# A two-helix minibinder against an archaeal dUTP diphosphatase

The target was the dUTP diphosphatase of a Candidatus Aenigmatarchaeota archaeon, possibly a single domain of it: MLLIMEEGTIYVPEGIEDIGYKTKYSAGYDICSNETLKIPPKTSKLVDTGIIVKLNNKNIFASLFIRSSLPGKKNLMMLNSVGIIDPDYCGREDSIKMNLYNFGETESVIEKGERIGQIVFLKFEKPELNVIHDKELLDENNRGGFGSTDKKTN

The starting design was a 78-residue minibinder: HKKMSEEELKKELAYLKRARKMFEQAYRAQMRVLKSALKNSSDEENREAIKELMEEAKEALEGGMKALKNQVERAKKS

The predicted pose of the binder on its target:
């Protein structure tokens, strides 16, 4: 991954290890929980990492990925499968949070300082778009795909 | 008393089926993003980083599916 150094700033809360990128080929910046909390069975909780990221490069966005061991070991899944962090989500109260759902039979515990996921920085294109409000300006032939094969009535 | 009625078992199995579907949908969403990123990257280091993420997404899916399979087996034995 080719990133220019000092392409942004990351605030890591006091008392939380700034693990960062583990290896040369690590895709993500490791992040930890900034709180200890219990997640009851079949409920979800927002887990605050306390991390705030401000990127200088506007063509990079941050995406969240759950730590790969959490589903199997703690019966957790992240709601919003690919958590996307907008570049302007960088104010003093804009800490990154992971919405974790406990699909298991018993309470799961997340400890402060526990590694729960990673932030991945991805390049994107931002095309100029002409906004229209008249659908008649679009093609009449539809591709479909949002359940069109199962559709009986709407 | 841990004996599960036939009705309770039926409800639990239905729940676990829905949870498996949630995991599958999450995996597809992650892979769609990562495959698009891989297709658009010519930098060898970036491609390797993306492949690592794809592998981690597979690990998360497999771990979650195994956990759900164990819950199904436990429910059937109760």
């Amino acid at each position: 991954m080719l990133l220019i150094m000092e392409e942004g700033t990351i605030y890591v809360p006091e008392g939380i290890e700034d693990i960062g990128y583990k290896t040369k080929y690590s895709a993500g910046y490791d992040i930890c929980s900034n709180e200890t909390l219990k997640i009851p069975p079949k409920t979800s909780k927002l887990v605050d990492t306390g991390i705030i990221v401000k990127l200088n490069n506007k063509n990079i966005f941050a995406s969240l990925f759950i730590r790969s061991s959490l589903p199997g070991k703690k019966n957790l899944m992240m709601l919003n499968s690919v958590g996307i962090i907008d570049p302007d989500y960088c104010g003093r109260e804009d800490s990154i949070k992971m919405n974790l759902y406990n699909f298991g039979e018993t309470e799961s515990v997340i400890e402060k300082g526990e590694r729960i996921g990673q932030i991945v920085f991805l390049k994107f294109e931002k095309p100029e778009l002409n906004v229209i409000h008249d659908k008649e300006l679009l093609d009449e032939n539809n591709r479909g795909g949002f359940g069109s094969t199962d559709k009986k009535t709407n | 008393h841990k004996k599960m009625s036939e009705e309770e078992l039926k409800k639990e199995l239905a729940y676990l089926k829905r949870a498996r579907k949630m995991f599958e949908q999450a995996y597809r969403a992650q892979m769609r993003v990562l495959k698009s990123a891989l297709k658009n990257s010519s930098d060898e280091e970036n491609r390797e980083a993306i492949k690592e993420l794809m592998e981690e997404a597979k690990e998360a899916l497999e771990g979650g599916m195994k956990a759900l399979k164990n819950q199904v087996e436990r429910a059937k034995k109760s």

The binder's two helices lay across a site made mostly of strands and loops. There the target offered nonpolar surface at Ala27, Phe65, Pro71, Met77, Val82, Phe103 and Val120, along with polar groups at Lys42, Ser68, Glu105 and Gln118. All structures, and every gain, loss or retention of binding, were computed rather than measured.

Each mutant was built on the best design so far, called the reference, and its edits were carried forward only if it was predicted to outperform that design. Edited residues always belong to the binder, and their contact partners to the target.

## The middle of helix 2

The first mutant changed leucine 53 to arginine and glycine 63 to leucine. Leu53 had rested on Ala27 and Val120, while Gly63 grazed Pro71 and Gly72. This sequence was predicted to bind far more loosely, and no reliable complex emerged. A charge on a nonpolar patch, or bulk where glycine had left room, could have been responsible.

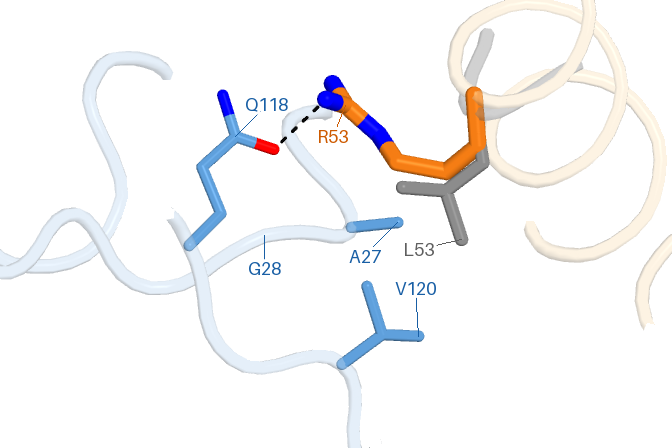
Leucine 53 to arginine near target Ala27, Gln118 and Val120, with the old side chain gray, the new one orange and target residues blue. Throughout, dashed lines are the polar contacts of just the one model drawn; a bond that most other predictions lack is treated as absent in the text.

Glutamate 52 to aspartate was then paired with alanine 60 to methionine. Glu52 had no lasting partner, and Ala60 touched Ser68. The pair was expected to strengthen the complex, and the mutant became the reference. Asp52 also lacked a partner, but Met60 reached Pro71 as well as Ser68. Its flexible side chain probably buried more nonpolar surface, although the edits were not separated and the binder's Val33 drew away from target Val82.

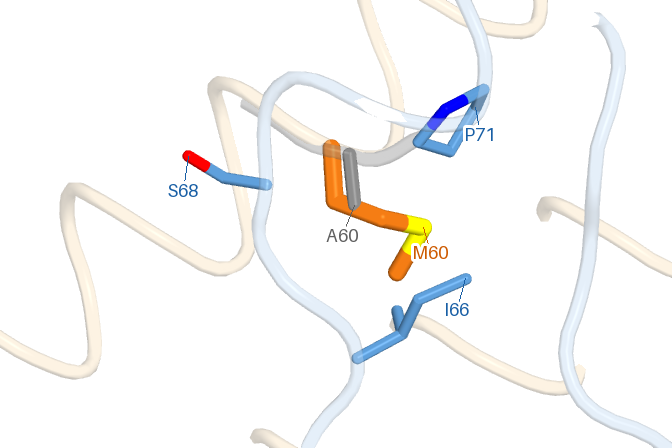
Alanine 60 to methionine beside target Ile66, Ser68 and Pro71.

## Contacts on both helices

Another mutant combined tyrosine 15 to phenylalanine with leucine 53 to tyrosine. Tyr15 had leaned on Lys42 and hydrogen-bonded to Tyr101 and the Phe103 backbone; Leu53 covered Ala27 and Val120. When these edits entered the reference, predicted binding was greatly weakened, leaving no dependable model. Phenylalanine lacks the hydroxyl for those bonds, and a rigid ring may not have fitted the leucine's space.

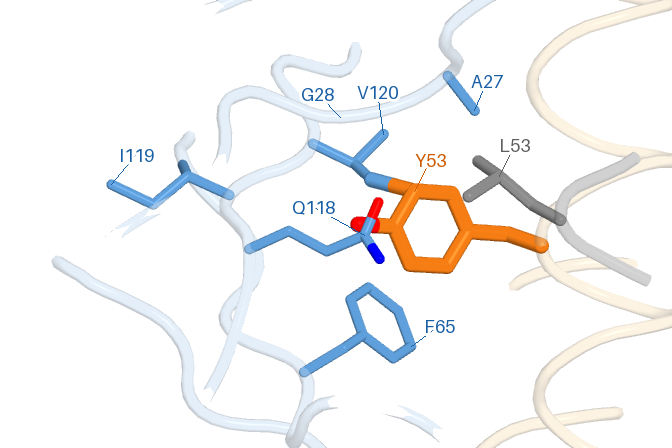
Leucine 53 to tyrosine among target Ala27, Phe65, Gln118 and Val120.

Glutamate 59 to leucine and alanine 67 to valine replaced a hydrogen-bond partner of Ser68 and a small side chain against Phe103. Should both be made, the prediction ran, recognition would deteriorate sharply. Leu59 only brushed Ser68, whereas Val67 met Gly72 and Phe103, and the binder's Tyr15 settled against target Tyr101. The added packing apparently did not offset the lost hydrogen bond, or the branched valine strained the helix.

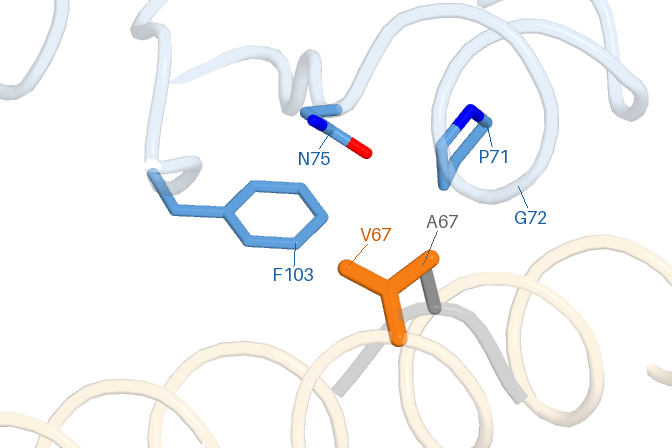
Alanine 67 to valine near target Pro71, Gly72 and Phe103.

Leucine 34 to arginine came with arginine 74 to tyrosine. Leu34 had lain against Phe65, and Arg74 formed a salt bridge with Glu105. The resulting sequence was modelled as a far looser binder and could not be placed with confidence. Putting a charge on a hydrophobic contact and removing one from an ion pair were both plausible causes.

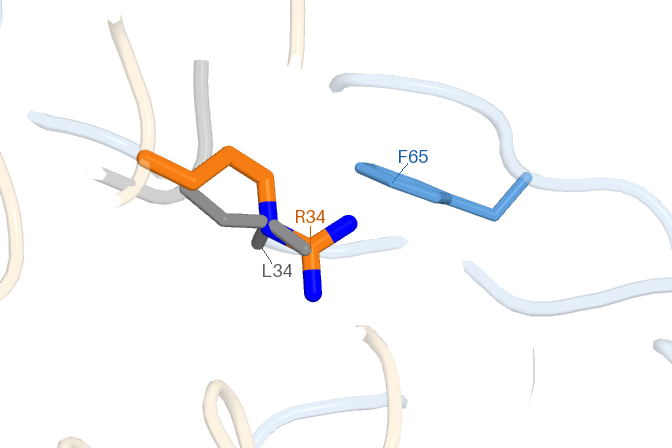
Leucine 34 to arginine beside target Phe65, with the mutant laid onto the earlier design's pose.

## The surface around Phe65 and Val120

Leucine 53 to asparagine and glutamate 56 to glutamine altered the contact with Ala27 and Val120 and a hydrogen bond to Gln118, respectively. The edits were expected to weaken the complex severely, and its arrangement became uncertain. Since glutamine can still form hydrogen bonds, suspicion fell more on the short, polar asparagine, a poor cover for nonpolar surface.

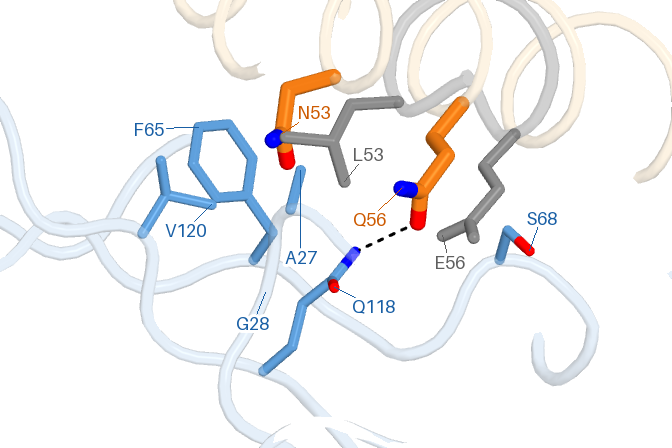
Leucine 53 to asparagine and glutamate 56 to glutamine near target Ala27, Ser68, Gln118 and Val120.

Alanine 37 to histidine was tested with glutamate 59 to valine. Ala37 had skimmed Leu122, and Glu59 was bonded to Ser68. On their introduction, computed binding fell steeply and no trustworthy structure remained. Like leucine before it, valine could not accept the serine's hydrogen bond, and the histidine may also have been too large.

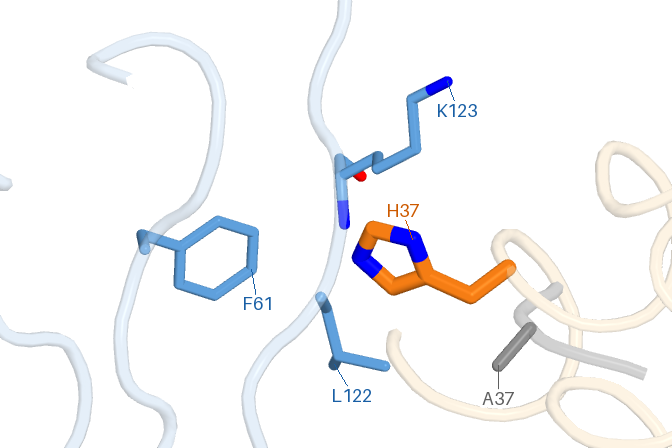
Alanine 37 to histidine near target Phe61, Leu122 and Lys123.

Three edits followed together: glutamine 30 to tyrosine, leucine 34 to valine and glutamate 45 to alanine. Gln30 and Leu34 both adjoined Phe65, while Glu45 lay on Tyr25. With these changes, recognition was forecast to deteriorate badly, without a settled binding mode. Enlarging one neighbor of Phe65 while shortening the other may have spoiled the fit, though the alanine could have contributed.

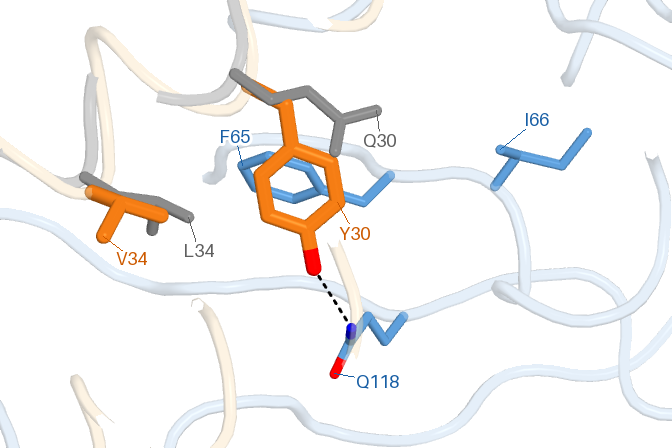
Glutamine 30 to tyrosine and leucine 34 to valine around target Phe65, Ile66 and Gln118.

Valine 33 to isoleucine accompanied glycine 64 to serine. Both original residues made only glancing contact, Val33 with Phe65 and Leu122, and Gly64 with Pro71, Gly72 and Phe103. This sequence was predicted to bind much more loosely and yielded no credible complex. The earlier contacts did not explain so large an effect, though the helix may have passed too close to the target for any side chain at 64.

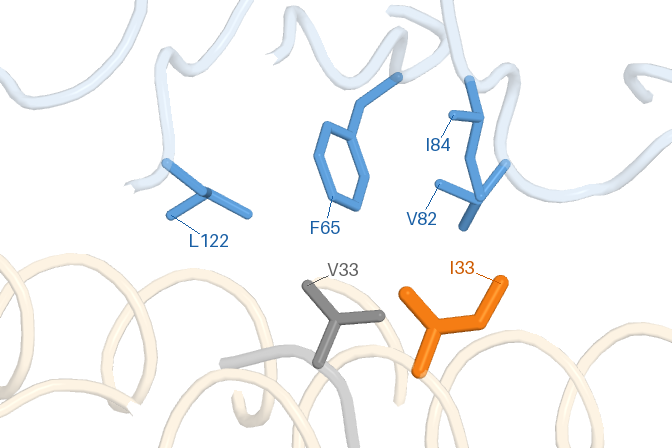
Valine 33 to isoleucine among target Phe65, Val82, Ile84 and Leu122.

The same position was varied as valine 33 to leucine, now with alanine 49 to glycine. Val33 lay just within reach of Phe65 and Leu122, and Ala49 sat on Ala27. These edits were expected to strengthen the complex, and both passed into the reference. Leu33 fitted against Val82 and Leu122, while Gly49 lightly touched Tyr25 and Ala27. Leucine probably filled a hydrophobic gap, and glycine may have allowed a closer approach. The different accompanying edits prevented a direct comparison with isoleucine.

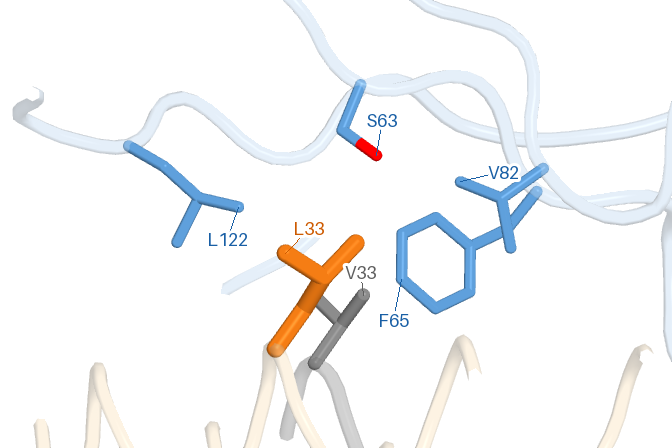
Valine 33 to leucine among target Phe65, Val82 and Leu122.

## Helix 2, from Tyr25 to Glu105 of the target

The next mutant carried glutamate 56 to aspartate, alanine 67 to leucine and arginine 74 to valine. Glu56 by then only grazed Ser68 and Gln118, Ala67 faced Phe103, and Arg74 paired with Glu105. Introducing them greatly weakened predicted binding and left the binder's position unresolved. Crowding at 67 would agree with the earlier valine result, but the salt bridge had been removed too.

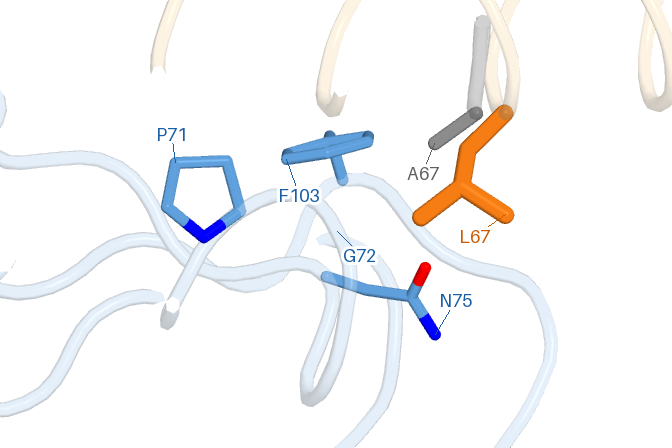
Alanine 67 to leucine near target Pro71, Gly72 and Phe103.

Glutamate 56 to aspartate was repeated with glutamine 71 to arginine. Glu56 was marginal to Ser68 and Gln118; Gln71 lay along Glu105 and hydrogen-bonded to the Phe103 backbone. Were both made, recognition was predicted to deteriorate. Yet Asp56 met Ser68, Arg71 kept the glutamine's contacts and added a salt bridge to Glu105, and the binder's Met60 reached target Ile66. These contacts did not account for the loss.

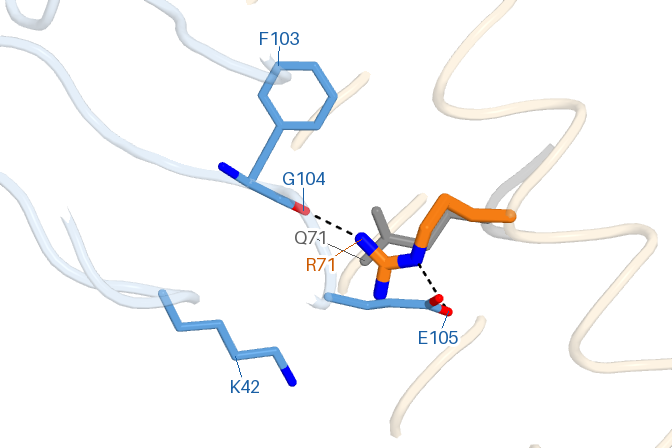
Glutamine 71 to arginine near target Lys42, Phe103 and Glu105.

Glutamate 48 to proline was combined with leucine 53 to asparagine. Glu48 had brushed Tyr25, and Leu53 still covered Ala27 and Val120. The mutant was computed to bind far more loosely, with no convincing placement. Proline tends to break helices, and asparagine again took away hydrophobic cover, so either could have sufficed.

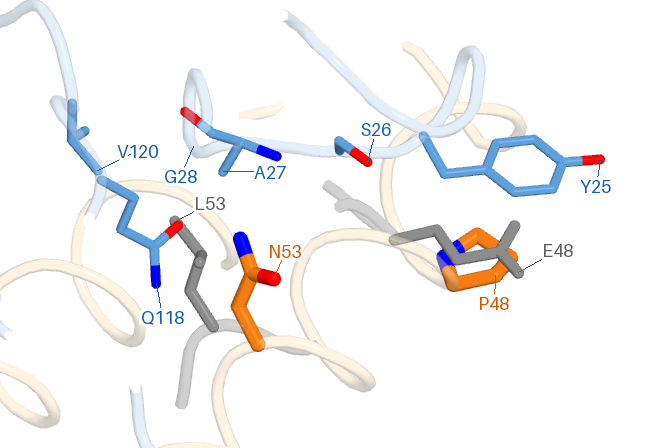
Leucine 53 to asparagine and glutamate 48 to proline near target Tyr25, Ala27 and Val120.

## Phe65 and the neighborhood of Phe103

Leucine 34 to glycine and glutamine 71 to leucine affected the contact with Phe65 and the contacts with Glu105 and the Phe103 backbone. The pair was expected to weaken the complex greatly, and no reliable model was obtained. Glycine presumably left Phe65 uncovered and loosened the helix, while leucine could not replace the glutamine's hydrogen bond.

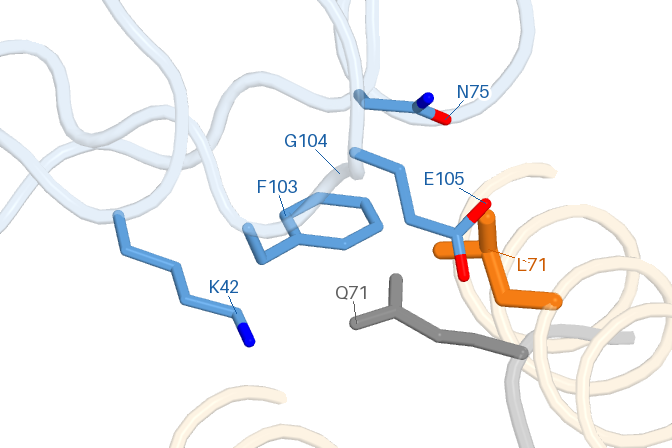
Glutamine 71 to leucine near target Asn75, Phe103 and Glu105.

Tyrosine 15 to glycine was made alongside phenylalanine 23 to tyrosine. Tyr15 had lain against Lys42 and Tyr101, hydrogen-bonding to the latter, and Phe23 nestled among Pro71, Met77 and Phe103. With these in the reference, modelled binding was much weakened. Gly15 had no stable contact, whereas Tyr23 kept the ring's neighbors and bonded to the Leu76 backbone; the binder's Met60 also reached target Ile66. Losing Tyr15 seemed the likelier cause, although burying a hydroxyl at 23 may have carried a cost.

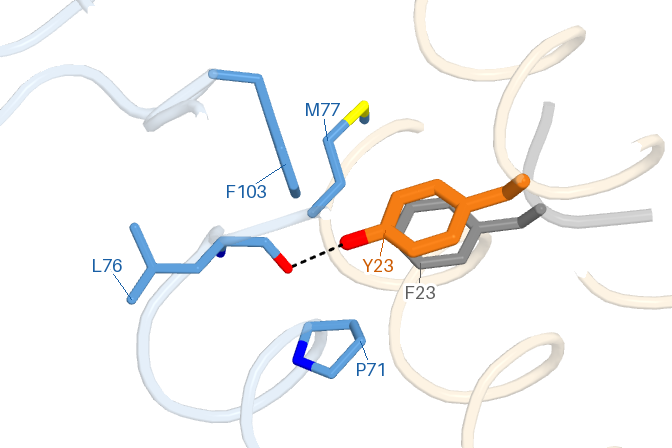
Phenylalanine 23 to tyrosine among target Pro71, Leu76, Met77 and Phe103.

Glutamate 12 to tyrosine was joined by glutamine 71 to tyrosine. Glu12 had formed a salt bridge with Lys42, and Gln71 engaged Glu105 and the Phe103 backbone. Should both be made, recognition was expected to continue essentially unaltered, so the reference stood. Tyr12 lay against Glu105 and hydrogen-bonded to it. Tyr71 spread over Asn75, Gly104 and Glu105, bonding to Asn75 and the Glu105 backbone. These gains apparently balanced the lost interactions, which included the salt bridge from the binder's Arg74.

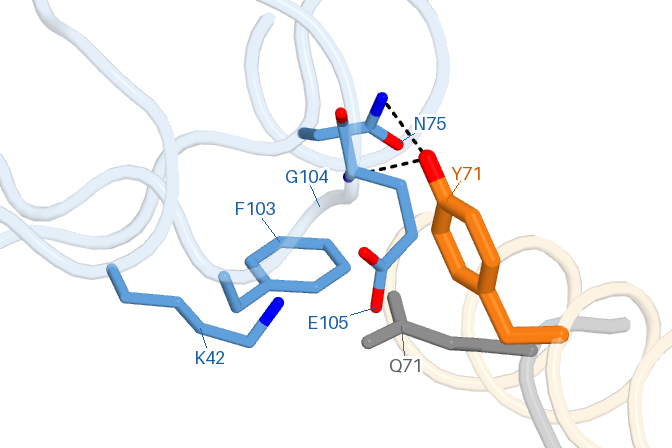
Glutamine 71 to tyrosine near target Asn75, Gly104 and Glu105.

Phenylalanine 23 to tyrosine recurred with leucine 34 to tryptophan and glutamate 48 to isoleucine. Phe23 contacted Pro71, Met77 and Phe103, Leu34 contacted Phe65, and Glu48 skimmed Tyr25. This sequence was predicted to bind far more loosely and had no well-defined complex. Because Tyr23 had been accommodated in an earlier model, the bulky tryptophan was the stronger suspect.

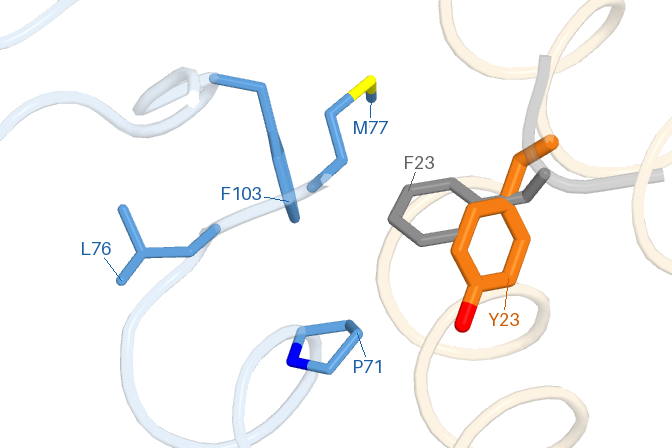
Phenylalanine 23 to tyrosine among target Pro71, Met77 and Phe103, with the mutant laid onto the earlier design's pose.

## The loops at Tyr25 and Ser81

Glutamate 45 to isoleucine was paired with glutamate 56 to aspartate. Glu45 had lain on Tyr25 and formed a salt bridge with Lys24, while Glu56 grazed Ser68 and Gln118. The edits were expected to strengthen the complex, and this mutant became the reference. Ile45 gave up the salt bridge but stayed on Tyr25, and Asp56 met Ser68. A hydrocarbon side chain probably suited the aromatic ring better. The result also suggested that the earlier losses with Asp56 owed more to its accompanying edits.

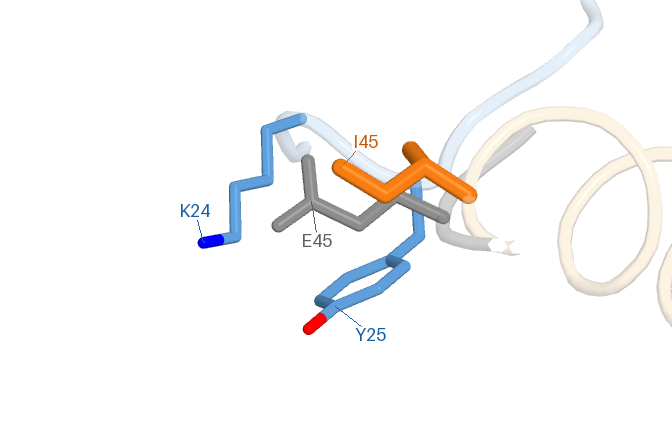
Glutamate 45 to isoleucine beside target Lys24 and Tyr25.

Helix 1 received alanine 19 to valine, methionine 22 to arginine and alanine 26 to histidine. Ala19 had brushed Met77, Met22 rested on it, and Ala26 touched Ser81. When these were introduced, predicted binding improved, and all three were kept. Val19 reached Phe103, Arg22 only skirted Met77 and Leu79, and His26 remained against Ser81. The binder's Gln30 also regained a hydrogen bond to the target's Ser81 backbone. Fuller packing around Phe103 may have helped, but no edit could be credited alone.

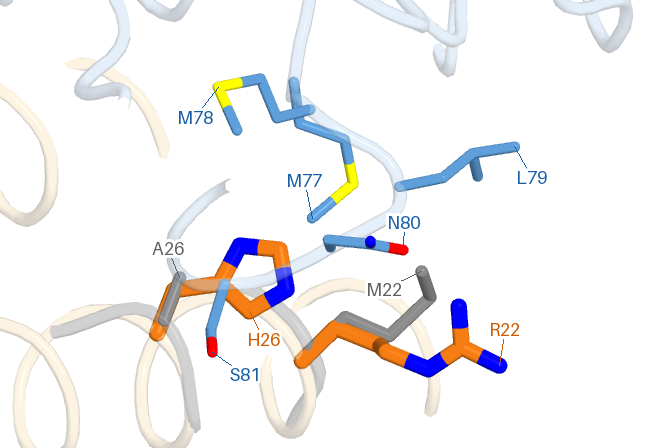
Alanine 26 to histidine and methionine 22 to arginine near target Met77, Leu79 and Ser81.

## What the target asked of a binder

That mutant was the best overall, with a confidently modelled interface and far better predicted binding than the starting design: HKKMSEEELKKELAYLKRVRKRFEQHYRAQMRLLKSALKNSSDEINREGIKDLMEDAKEMLEGGMKALKNQVERAKKS

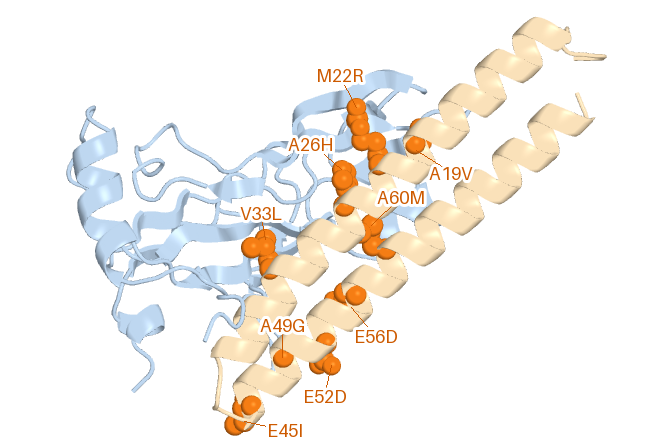
The final complex, with the target pale blue, the binder pale orange and side chains differing from the start as orange spheres.

The predictions favored well-fitted hydrophobic side chains on the binder. Leu53 covered target Ala27 and Val120, and Leu34 covered target Phe65; every mutant replacing either fared far worse. Phe23 occupied the target's Pro71, Met77 and Phe103 cluster, with Val19, Ala67 and Leu68 also meeting that phenylalanine. Leu33, Ile45 and Met60 extended the packing to target Val82 and Leu122, Tyr25, and Pro71, respectively.

The favored polar contacts ran from binder Tyr15 to target Tyr101 and the Phe103 backbone, from binder Glu59 to target Ser68, and from binder Gln30 to the target's Ser81 backbone. Binder Gly49 made a backbone hydrogen bond with target Tyr25. The salt bridges from binder Glu12 and Arg74 appeared replaceable when tyrosines at 12 and 71 supplied other contacts.

The predictions argued against enlarging binder positions 63, 64 and 67, removing the hydrogen-bonding groups at 15 and 59, changing the size or polarity of the leucines at 34 and 53, and placing proline within helix 2. Since every mutant carried several edits, these preferences remained inferences, firmest where different substitutions at one position gave the same result.